A phenylalanine on a helix, with arginines and lysines for neighbours, is the most distinctive residue at this site on the target, 50S ribosomal protein L13. All structures and binding changes here were computed, with nothing measured in the lab.

Target sequence: MANEVKEEKFVVIDGTDLIMGRLGSTIAKRLLMGESFKIVNCKDVVILGRKSFLVQRYKNKISNKVTKQGPYYSRSPSDIVKRAFRNMLPYKNERGAAAFRRLKCYNSTPSTLISADKETLEKATLNNDEVFYFTRIGELSKALGYVKE

Starting minibinder: SIEEELKKYLSSPNPIEASDINTFVMEAIAIDDDDDDDSEDIFNAREKADEYLEQGDKEKFQDAVASFMIRYFSEEEIIEMLREFKEVRSKQ

In silico complex, binder last:
């Protein structure tokens, strides 16, 4: 009996207090090897850098772009995280595009994943001894005008 | 020059790990993803910098990160980033 249950095998990662770039570099390599991921709590992922700098950079990039015909993508935390990982993959070729499709991101934790075992990525975890300023993706998203409840 | 300032900062005894600086740069660029032909270039630049760091070739790592920052950030942005890095360091 052929069954497609294995298509839904994936690793759940709690994004809380994970540094986005370190999370992305770790996940990108594993995505390219064929693993699938669901990242929950993207609003609680952190970006190194002061909020004022990050907001200004986003606004400068947005103001320099022409509005595209398709949907204007929301600045939700999950969209910010997923798009950042796109730039960490060779997504223009099929291998990278397939890897990118194996990644799903969520602002919070969907009810079906609350009880799931979640992998910890110690290399990506924010350390209080870090000397960087940091900004949570949820704060950045709000500063960019995202107001979803 | 701003390139000289970048390389000087990257070579100093800095609590910011070299991979964290590379990650910070990639995060700042990755956030702007409207429709980019640069994604392959960004991926390759990150892999190259990580490779130099793993080999212990700090000079090539510093050159790669500095060149990448100069390519993708304005001089004003780089000045702001350096100010933040130095401000964080001075709090130790």
């Amino acid at each position: 009996m052929a069954n497609e249950v294995k298509e839904e095998k994936f690793v759940v990662i709690d994004g809380t207090d994970l540094i986005m770039g370190r999370l992305g570099s770790t996940i990108a390599k594993r995505l390219l090897m064929g693993e699938s991921f669901k990242i929950v709590n993207c609003k609680d992922v952190v970006i190194l850098g002061r909020k004022s700098f990050l907001v200004q950079r986003y606004k400068n990039k947005i103001s320099n772009k022409v509005t595209k015909q398709g949907p204007y993508y929301s600045r939700s935390p999950s969209d910010i995280v997923k798009r950042a990982f796109r730039n960490m993959l060779p997504y223009k070729n099929e291998r990278g595009a397939a890897a990118f499709r194996r990644l799903k991101c969520y602002n919070s934790t969907p009810s079906t994943l609350i009880s799931a075992d979640k992998e910890t990525l110690e290399k990506a975890t924010l350390n209080n001894d870090e000397v960087f300023y940091f900004t949570r993706i949820g704060e950045l998203s709000k500063a960019l005008g995202y107001v979803k409840e | 020059s701003i390139e000289e300032e970048l390389k000087k900062y990257l070579s100093s005894p800095n609590p910011i790990e070299a991979s964290d600086i590379n990650t910070f740069v990639m995060e700042a660029i990755a956030i702007d993803d409207d429709d980019d032909d640069d994604s392959e270039d960004i991926f390759n630049a990150r892999e190259k910098a990580d490779e130099y760091l793993e080999q212990g070739d700090k000079e090539k790592f510093q050159d790669a990160v500095a060149s990448f920052m100069i390519r993708y950030f304005s001089e004003e942005e780089i000045i702001e980033m350096l100010r933040e890095f130095k401000e964080v360091r001075s709090k130790q």

Each mutant was made from the working design, the best so far, and compared with it. Substituted residues are the binder's, and the partners they touch are the target's.

I31L came first, in helix 2. The starting design could not be placed reliably, so I31 had no dependable contacts. What I31L did to predicted binding was strengthen it, and it was kept. The leucine lay against target I47, Y58 and L140, a hydrophobic patch that probably suited its shape better.

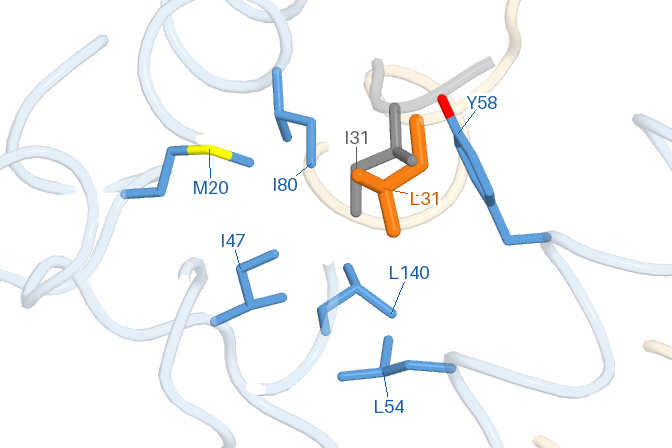
I31L is shown near target I47, Y58 and L140, with the old side chain gray, the new one orange and target residues blue. The close-ups each come from a single predicted structure, whose polar contacts are dashed; the description keeps to bonds found in a majority of the models.

In P15F+A30K+D37Q, A30 had rested on target A84, while P15 grazed V131 and D37 grazed N87 and K92. The predicted verdict was a worse binder. The pose shifted, K30 lay against R83 and N87, and binder F24 left target F132. A long, positive side chain may have fitted poorly beside an arginine.

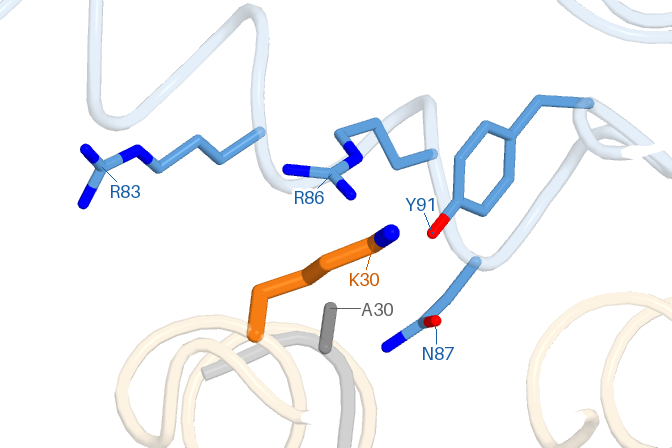
A30K is shown near target R83 and N87, with the old binder laid onto the new pose.

E27D+D33E+F43G+V88A changed E27, hydrogen-bonded to the target backbone at M20, G21 and L48; D33, paired with R75 and R83; F43, against L32 and M88 through P90; and V88, against V131. For this mutant, predicted affinity declined. E33 formed neither salt bridge and G43 only brushed N87 and M88, so lost charge pairing and hydrophobic packing were both plausible causes.

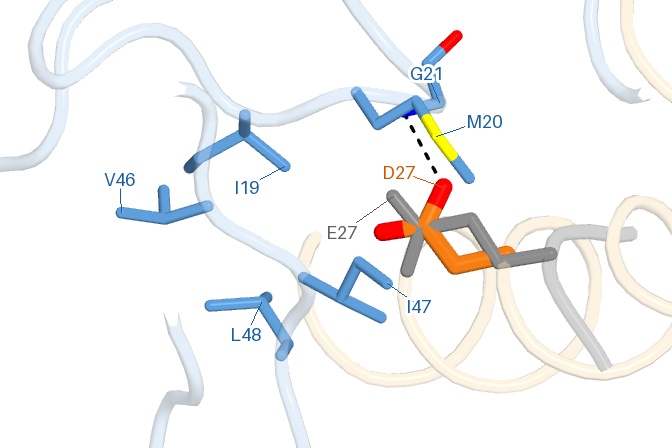
E27D is shown beside target M20, G21, I47 and L48.

Before S19V+D20T+D33N+S39N, S19 had no steady partner, D20 paired with target R22 but sat near E130, D33 paired with R75 and R83, and S39 touched Y91. With these swapped in, the binder ended up stronger in the prediction and became the working design. T20 hydrogen-bonded to R22 and touched F132, N33 made a backbone hydrogen bond to N87, and N39 bonded to the backbone of R86, L89 and Y91. The new bonds and relief of repulsion from E130 may both have helped.

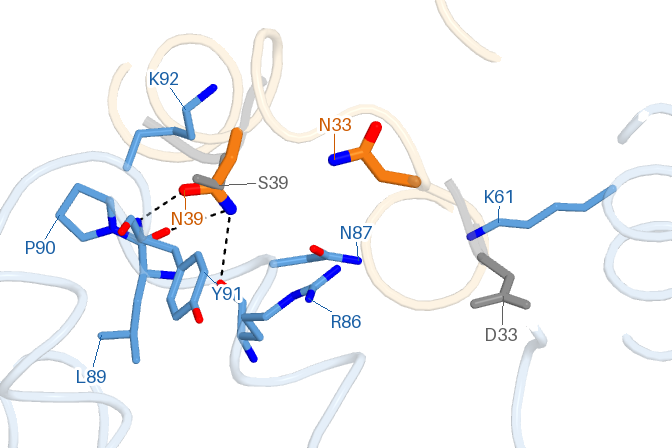
S39N and D33N are shown with target R86, N87, L89 and Y91.

V19A+D36Q+F73L+E77D altered a light touch on target R22, D36's salt bridge to R86, F73's packing against R57, and E77's contacts with F53 and R57. Its effect was to weaken modelled binding. Q36 lost the bridge, L73 only skimmed R57, and D77 kept its charge pair but left F53. The smaller side chains perhaps covered that target helix too thinly.

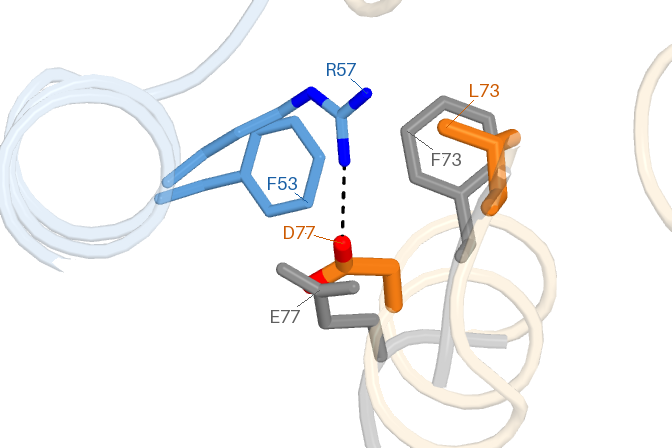
E77D and F73L are shown with target F53 and R57.

E27G+F43Y+M81I replaced E27, still bonded to the target backbone, F43 on L32, L89 and P90, and M81 on F53. The computed verdict was a better binder, so all three were carried forward. Y43 and I81 kept those partners, while G27 barely reached M20, G21 and I47. Removing the glutamate possibly let nearby residues settle, since binder D32 gained target Y58 and binder N33 engaged N87 more fully.

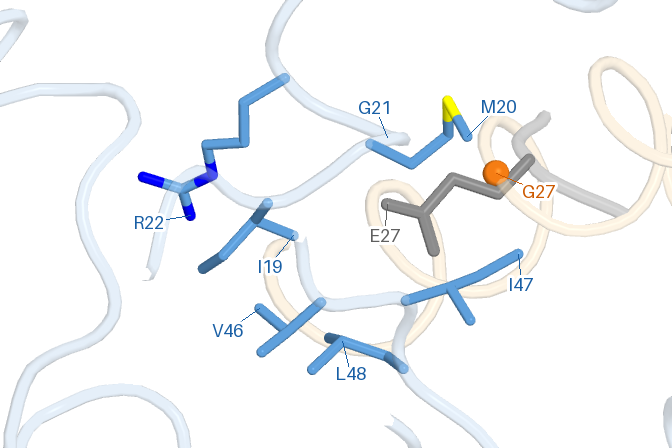
E27G is shown beside target M20, G21 and I47.

In T20K+D32Y+Y43L+Q92M, T20 and Q92 had made only glancing contacts, D32 had paired with target R57 and touched Y58 and K61, and Y43 had covered L32, L89 and P90. Predicted affinity fell for this mutant. K20 gained a salt bridge to E130, but Y32 retained only K61 and L43 only P90, losses that probably outweighed it.

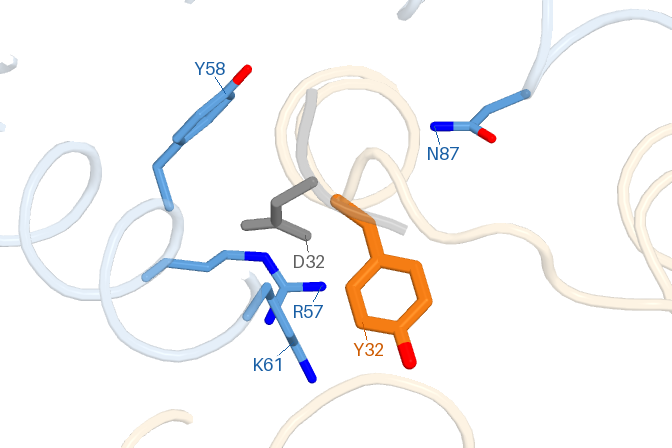
D32Y is shown with target R57, Y58 and K61.

A28L+D36P+E87L changed A28, lightly touching target I47, L54 and R57; D36, contacting R86 and K92; and E87, salt-bridged to R50 and hydrogen-bonded to Y133. Swapping these in gave a weaker predicted binder. L28 reached F53, P36 lost R86, and L87 touched R50 and Y133 without polar bonds. Any of the three could have contributed.

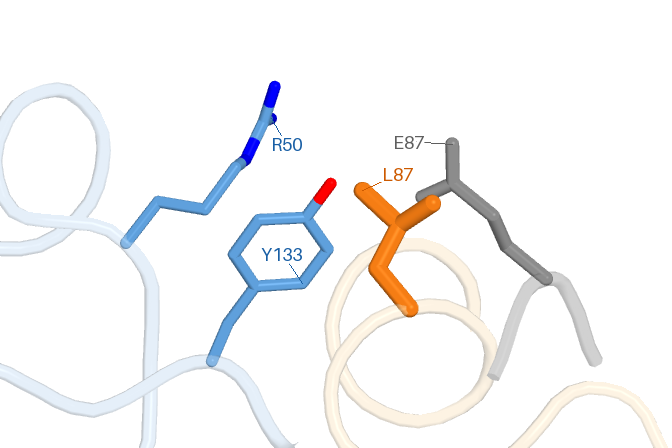
E87L is shown near target R50 and Y133, with the old binder laid onto the new pose.

E87L was then tried alone, replacing the same links to target R50 and Y133. What it did to predicted binding was weaken it sharply. Leucine again touched both, but the pose shifted and binder F24 left G49 and F132. The glutamate's polar bonds likely helped position helix 5. The contacts did not explain why the triple mutant suffered less.

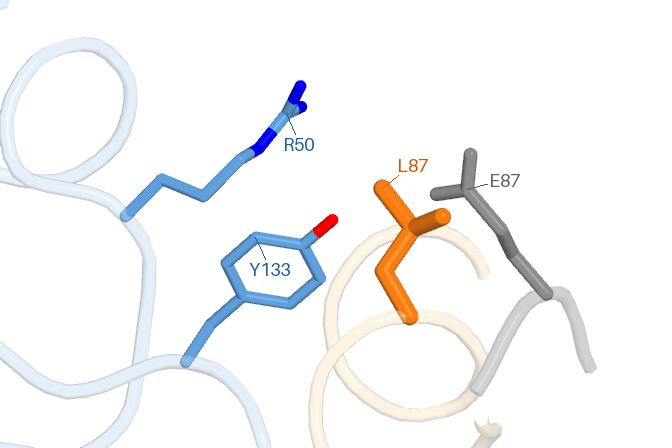
E87L alone is shown near target R50 and Y133, with the old binder overlaid on the new pose.

Before T23D+F24G+D34T, T23 hydrogen-bonded to target R22 and touched G21 and L48, F24 nestled among L48, G49, F53 and F132, and D34 paired with K65. The prediction was a far worse binder. D23 formed a salt bridge with R22, but T34 lost K65 and G24 merely grazed L48. Emptying the space filled by the aromatic ring was the likeliest cause, though it was not tested alone.

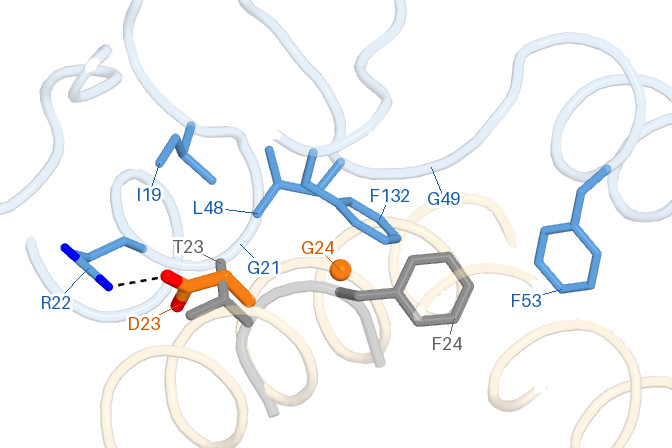
T23D and F24G are shown with target R22, L48, F53 and F132.

P13L+D36P+D50N replaced P13, which had no steady contact, D36 at target R86 and K92, and D50, bonded to S25 and K29. For this mutant, computed affinity improved, and it became the working design. L13 still had no steady partner, while P36 and N50 gave up salt bridges for faint contacts. Elsewhere, binder T20 gained target F132 and binder N39 gained N87, but the contacts offered no clear explanation.

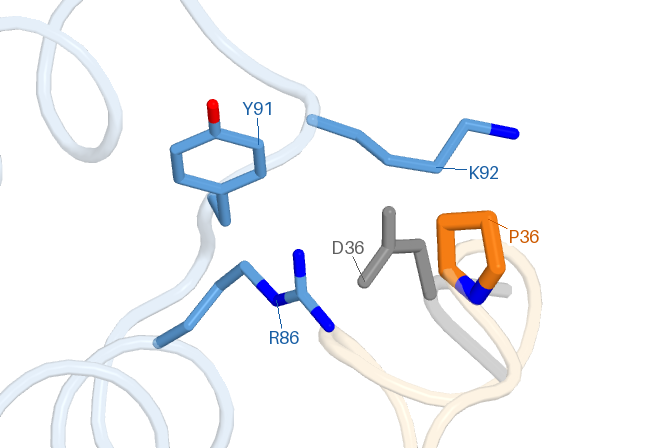
D36P is shown with target R86, Y91 and K92.

A28I enlarged a helix 2 alanine that skimmed target I47 and R57. With it swapped in, the binder was predicted to bind about like the working design, and A28 stayed. Isoleucine pressed against L54 and R57, but binder L31 lost L54 and Y58, so gains and losses may have cancelled.

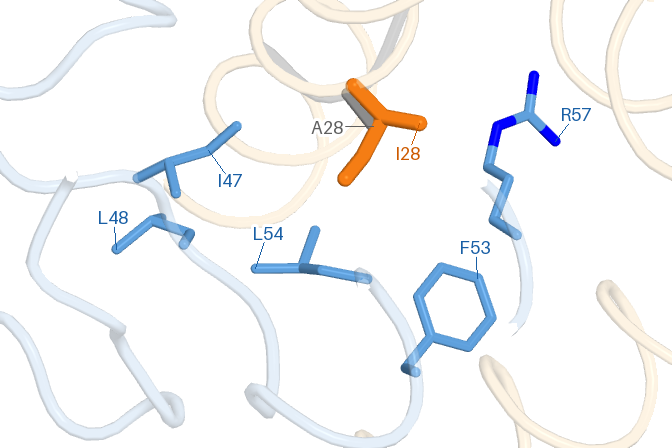
A28I is shown with target I47, L54 and R57.

T23W replaced the threonine that touched target G21 and L48 and hydrogen-bonded to R22. Its effect was to weaken predicted binding. Tryptophan lay against I19 and R22 without that bond, suggesting that a small polar side chain suited this spot better.

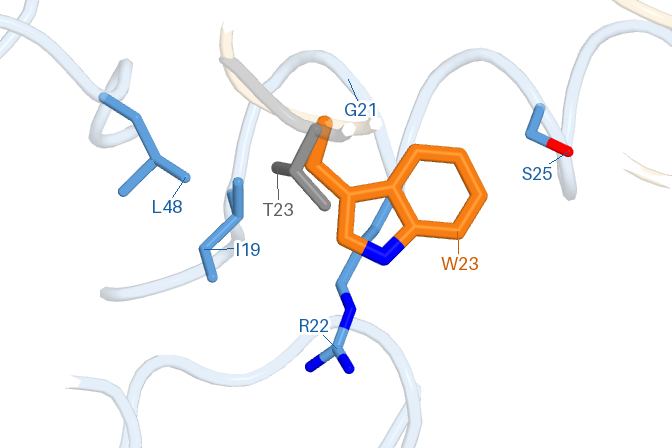
T23W is shown with target I19, G21, R22 and L48.

F24Q+Y43Q+E84Q+V88I changed F24, among target L48, G49, F53 and F132; Y43, on L32, L89 and P90; E84, paired with R50; and V88, on V131 through Y133. The modelled verdict was a much worse binder. Q24 lost G49 and F53, Q43 lost L32 despite bonding to the L89 backbone, Q84 lost the salt bridge, and I88 lost V131. Glutamine was probably a poor stand-in for rings on hydrophobic surfaces.

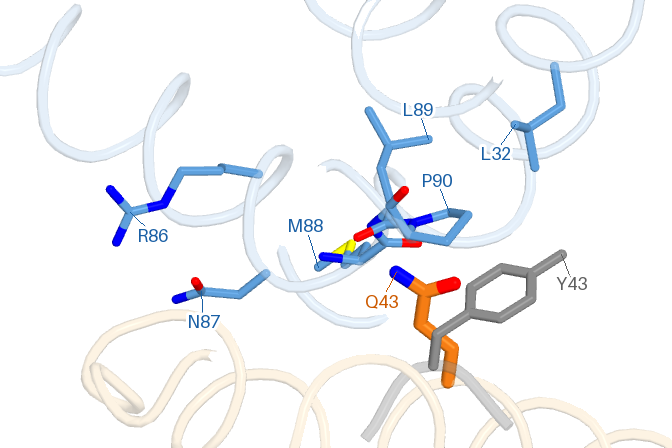
Y43Q is shown with target L32, M88, L89 and P90.

I29Q altered a helix 2 residue that only brushed target R57 and N87. Predicted affinity rose, and the substitution was kept. Glutamine touched the same pair just as lightly, but binder A28, D32 and N33 gained hydrogen bonds to target R57, N87 and Y58, respectively. The benefit was probably indirect, with a polar residue letting the adjoining loop settle.

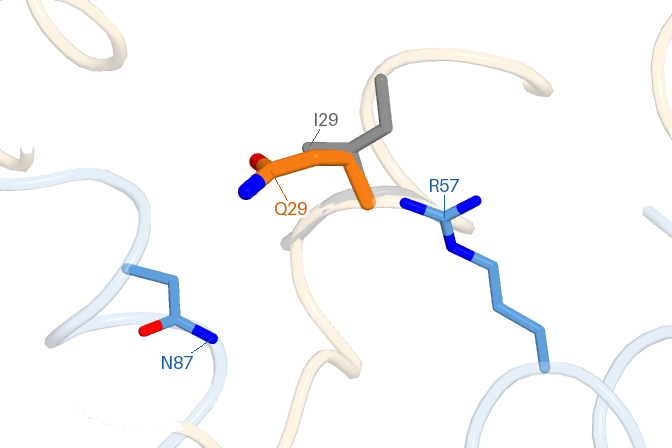
I29Q is shown with target R57 and N87.

Before A30D+F73Y+E84V, A30 sat against target A84 and M88 with a backbone bond to N87, F73 lay on R57, and E84 paired with R50. With these swapped in, the binder ended up weaker in the prediction. Y73 added F53, but D30 only grazed K61 and N87, and V84 lost R50. A charge facing a nonpolar patch and the missing salt bridge were both plausible costs.

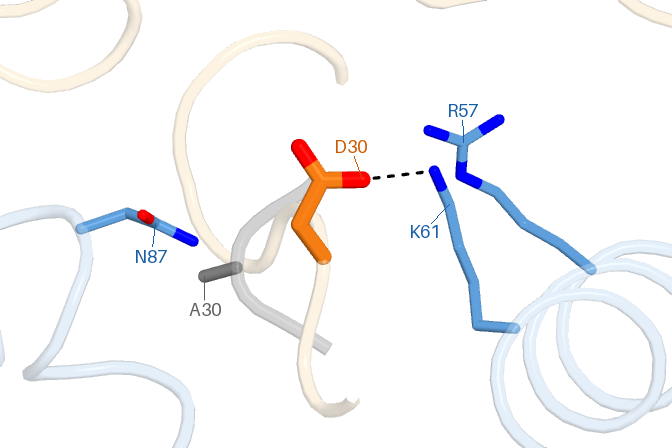
A30D is shown near target R57, K61 and N87, with the old binder laid onto the new pose.

V19M+A30N+Y72Q replaced V19, barely reaching target R22, A30 on A84 and M88, and Y72, with its backbone bond to R57. What these did to expected binding was weaken it greatly. M19 packed against R22 and Q72 kept its bond, while N30 kept its packing but lost the bond to N87. Binder D34 and D35 lost bonds to target R83, Y91 and K92, so extra bulk at position 30 may have disturbed the loop.

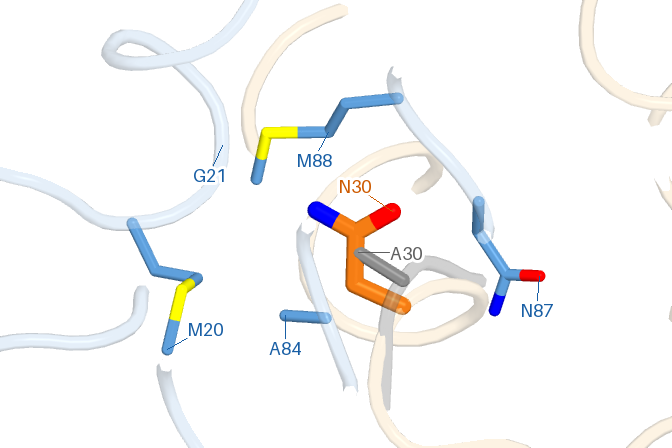
A30N is shown with target A84, N87 and M88.

The best design overall carried P13L+S19V+D20T+E27G+I29Q+I31L+D33N+D36P+S39N+F43Y+D50N+M81I. It had a confidently modelled interface and was predicted to bind far better than the start.

Final sequence: SIEEELKKYLSSLNPIEAVTINTFVMGAQALDNDDPDDNEDIYNAREKANEYLEQGDKEKFQDAVASFMIRYFSEEEIIEILREFKEVRSKQ

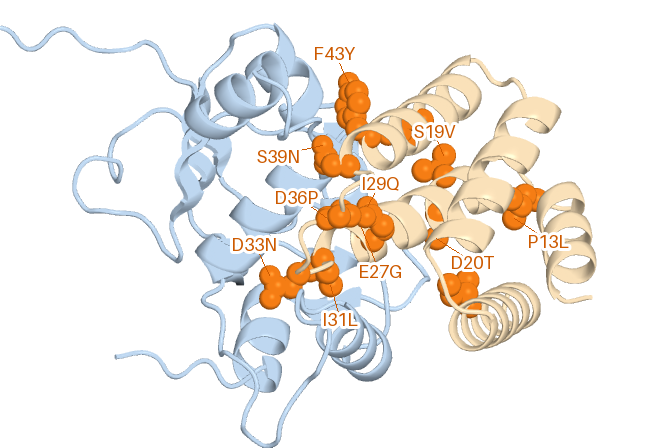
The final complex is shown with the target pale blue, the binder pale orange and side chains that differ from the start as orange spheres.

The predictions favored a binder that covered this target's hydrophobic patches: leucine at binder 31 against I47, L54 and L140, an aromatic at 24 against L48, F53 and F132, another at 43 on L32, L89 and P90, and a small alanine at 30 against A84 and M88. Around these they favored polar residues, with threonine at 23 for target R22, glutamine at 29, and asparagines at 33 and 39 for hydrogen bonding. Acids suited binder 32 and 77 near target R57, and 84 and 87 near R50, although E87 made no steady contact in the final model.

The clearest things to avoid were tryptophan at binder 23 and leucine at 87, each tested alone. Losing the rings at 24 or 43 and enlarging 30 were also disfavored, though only in combinations. Salt bridges were not all worth keeping, since mutants that gave up those at binder 20, 33, 36 and 50 still improved in predicted binding.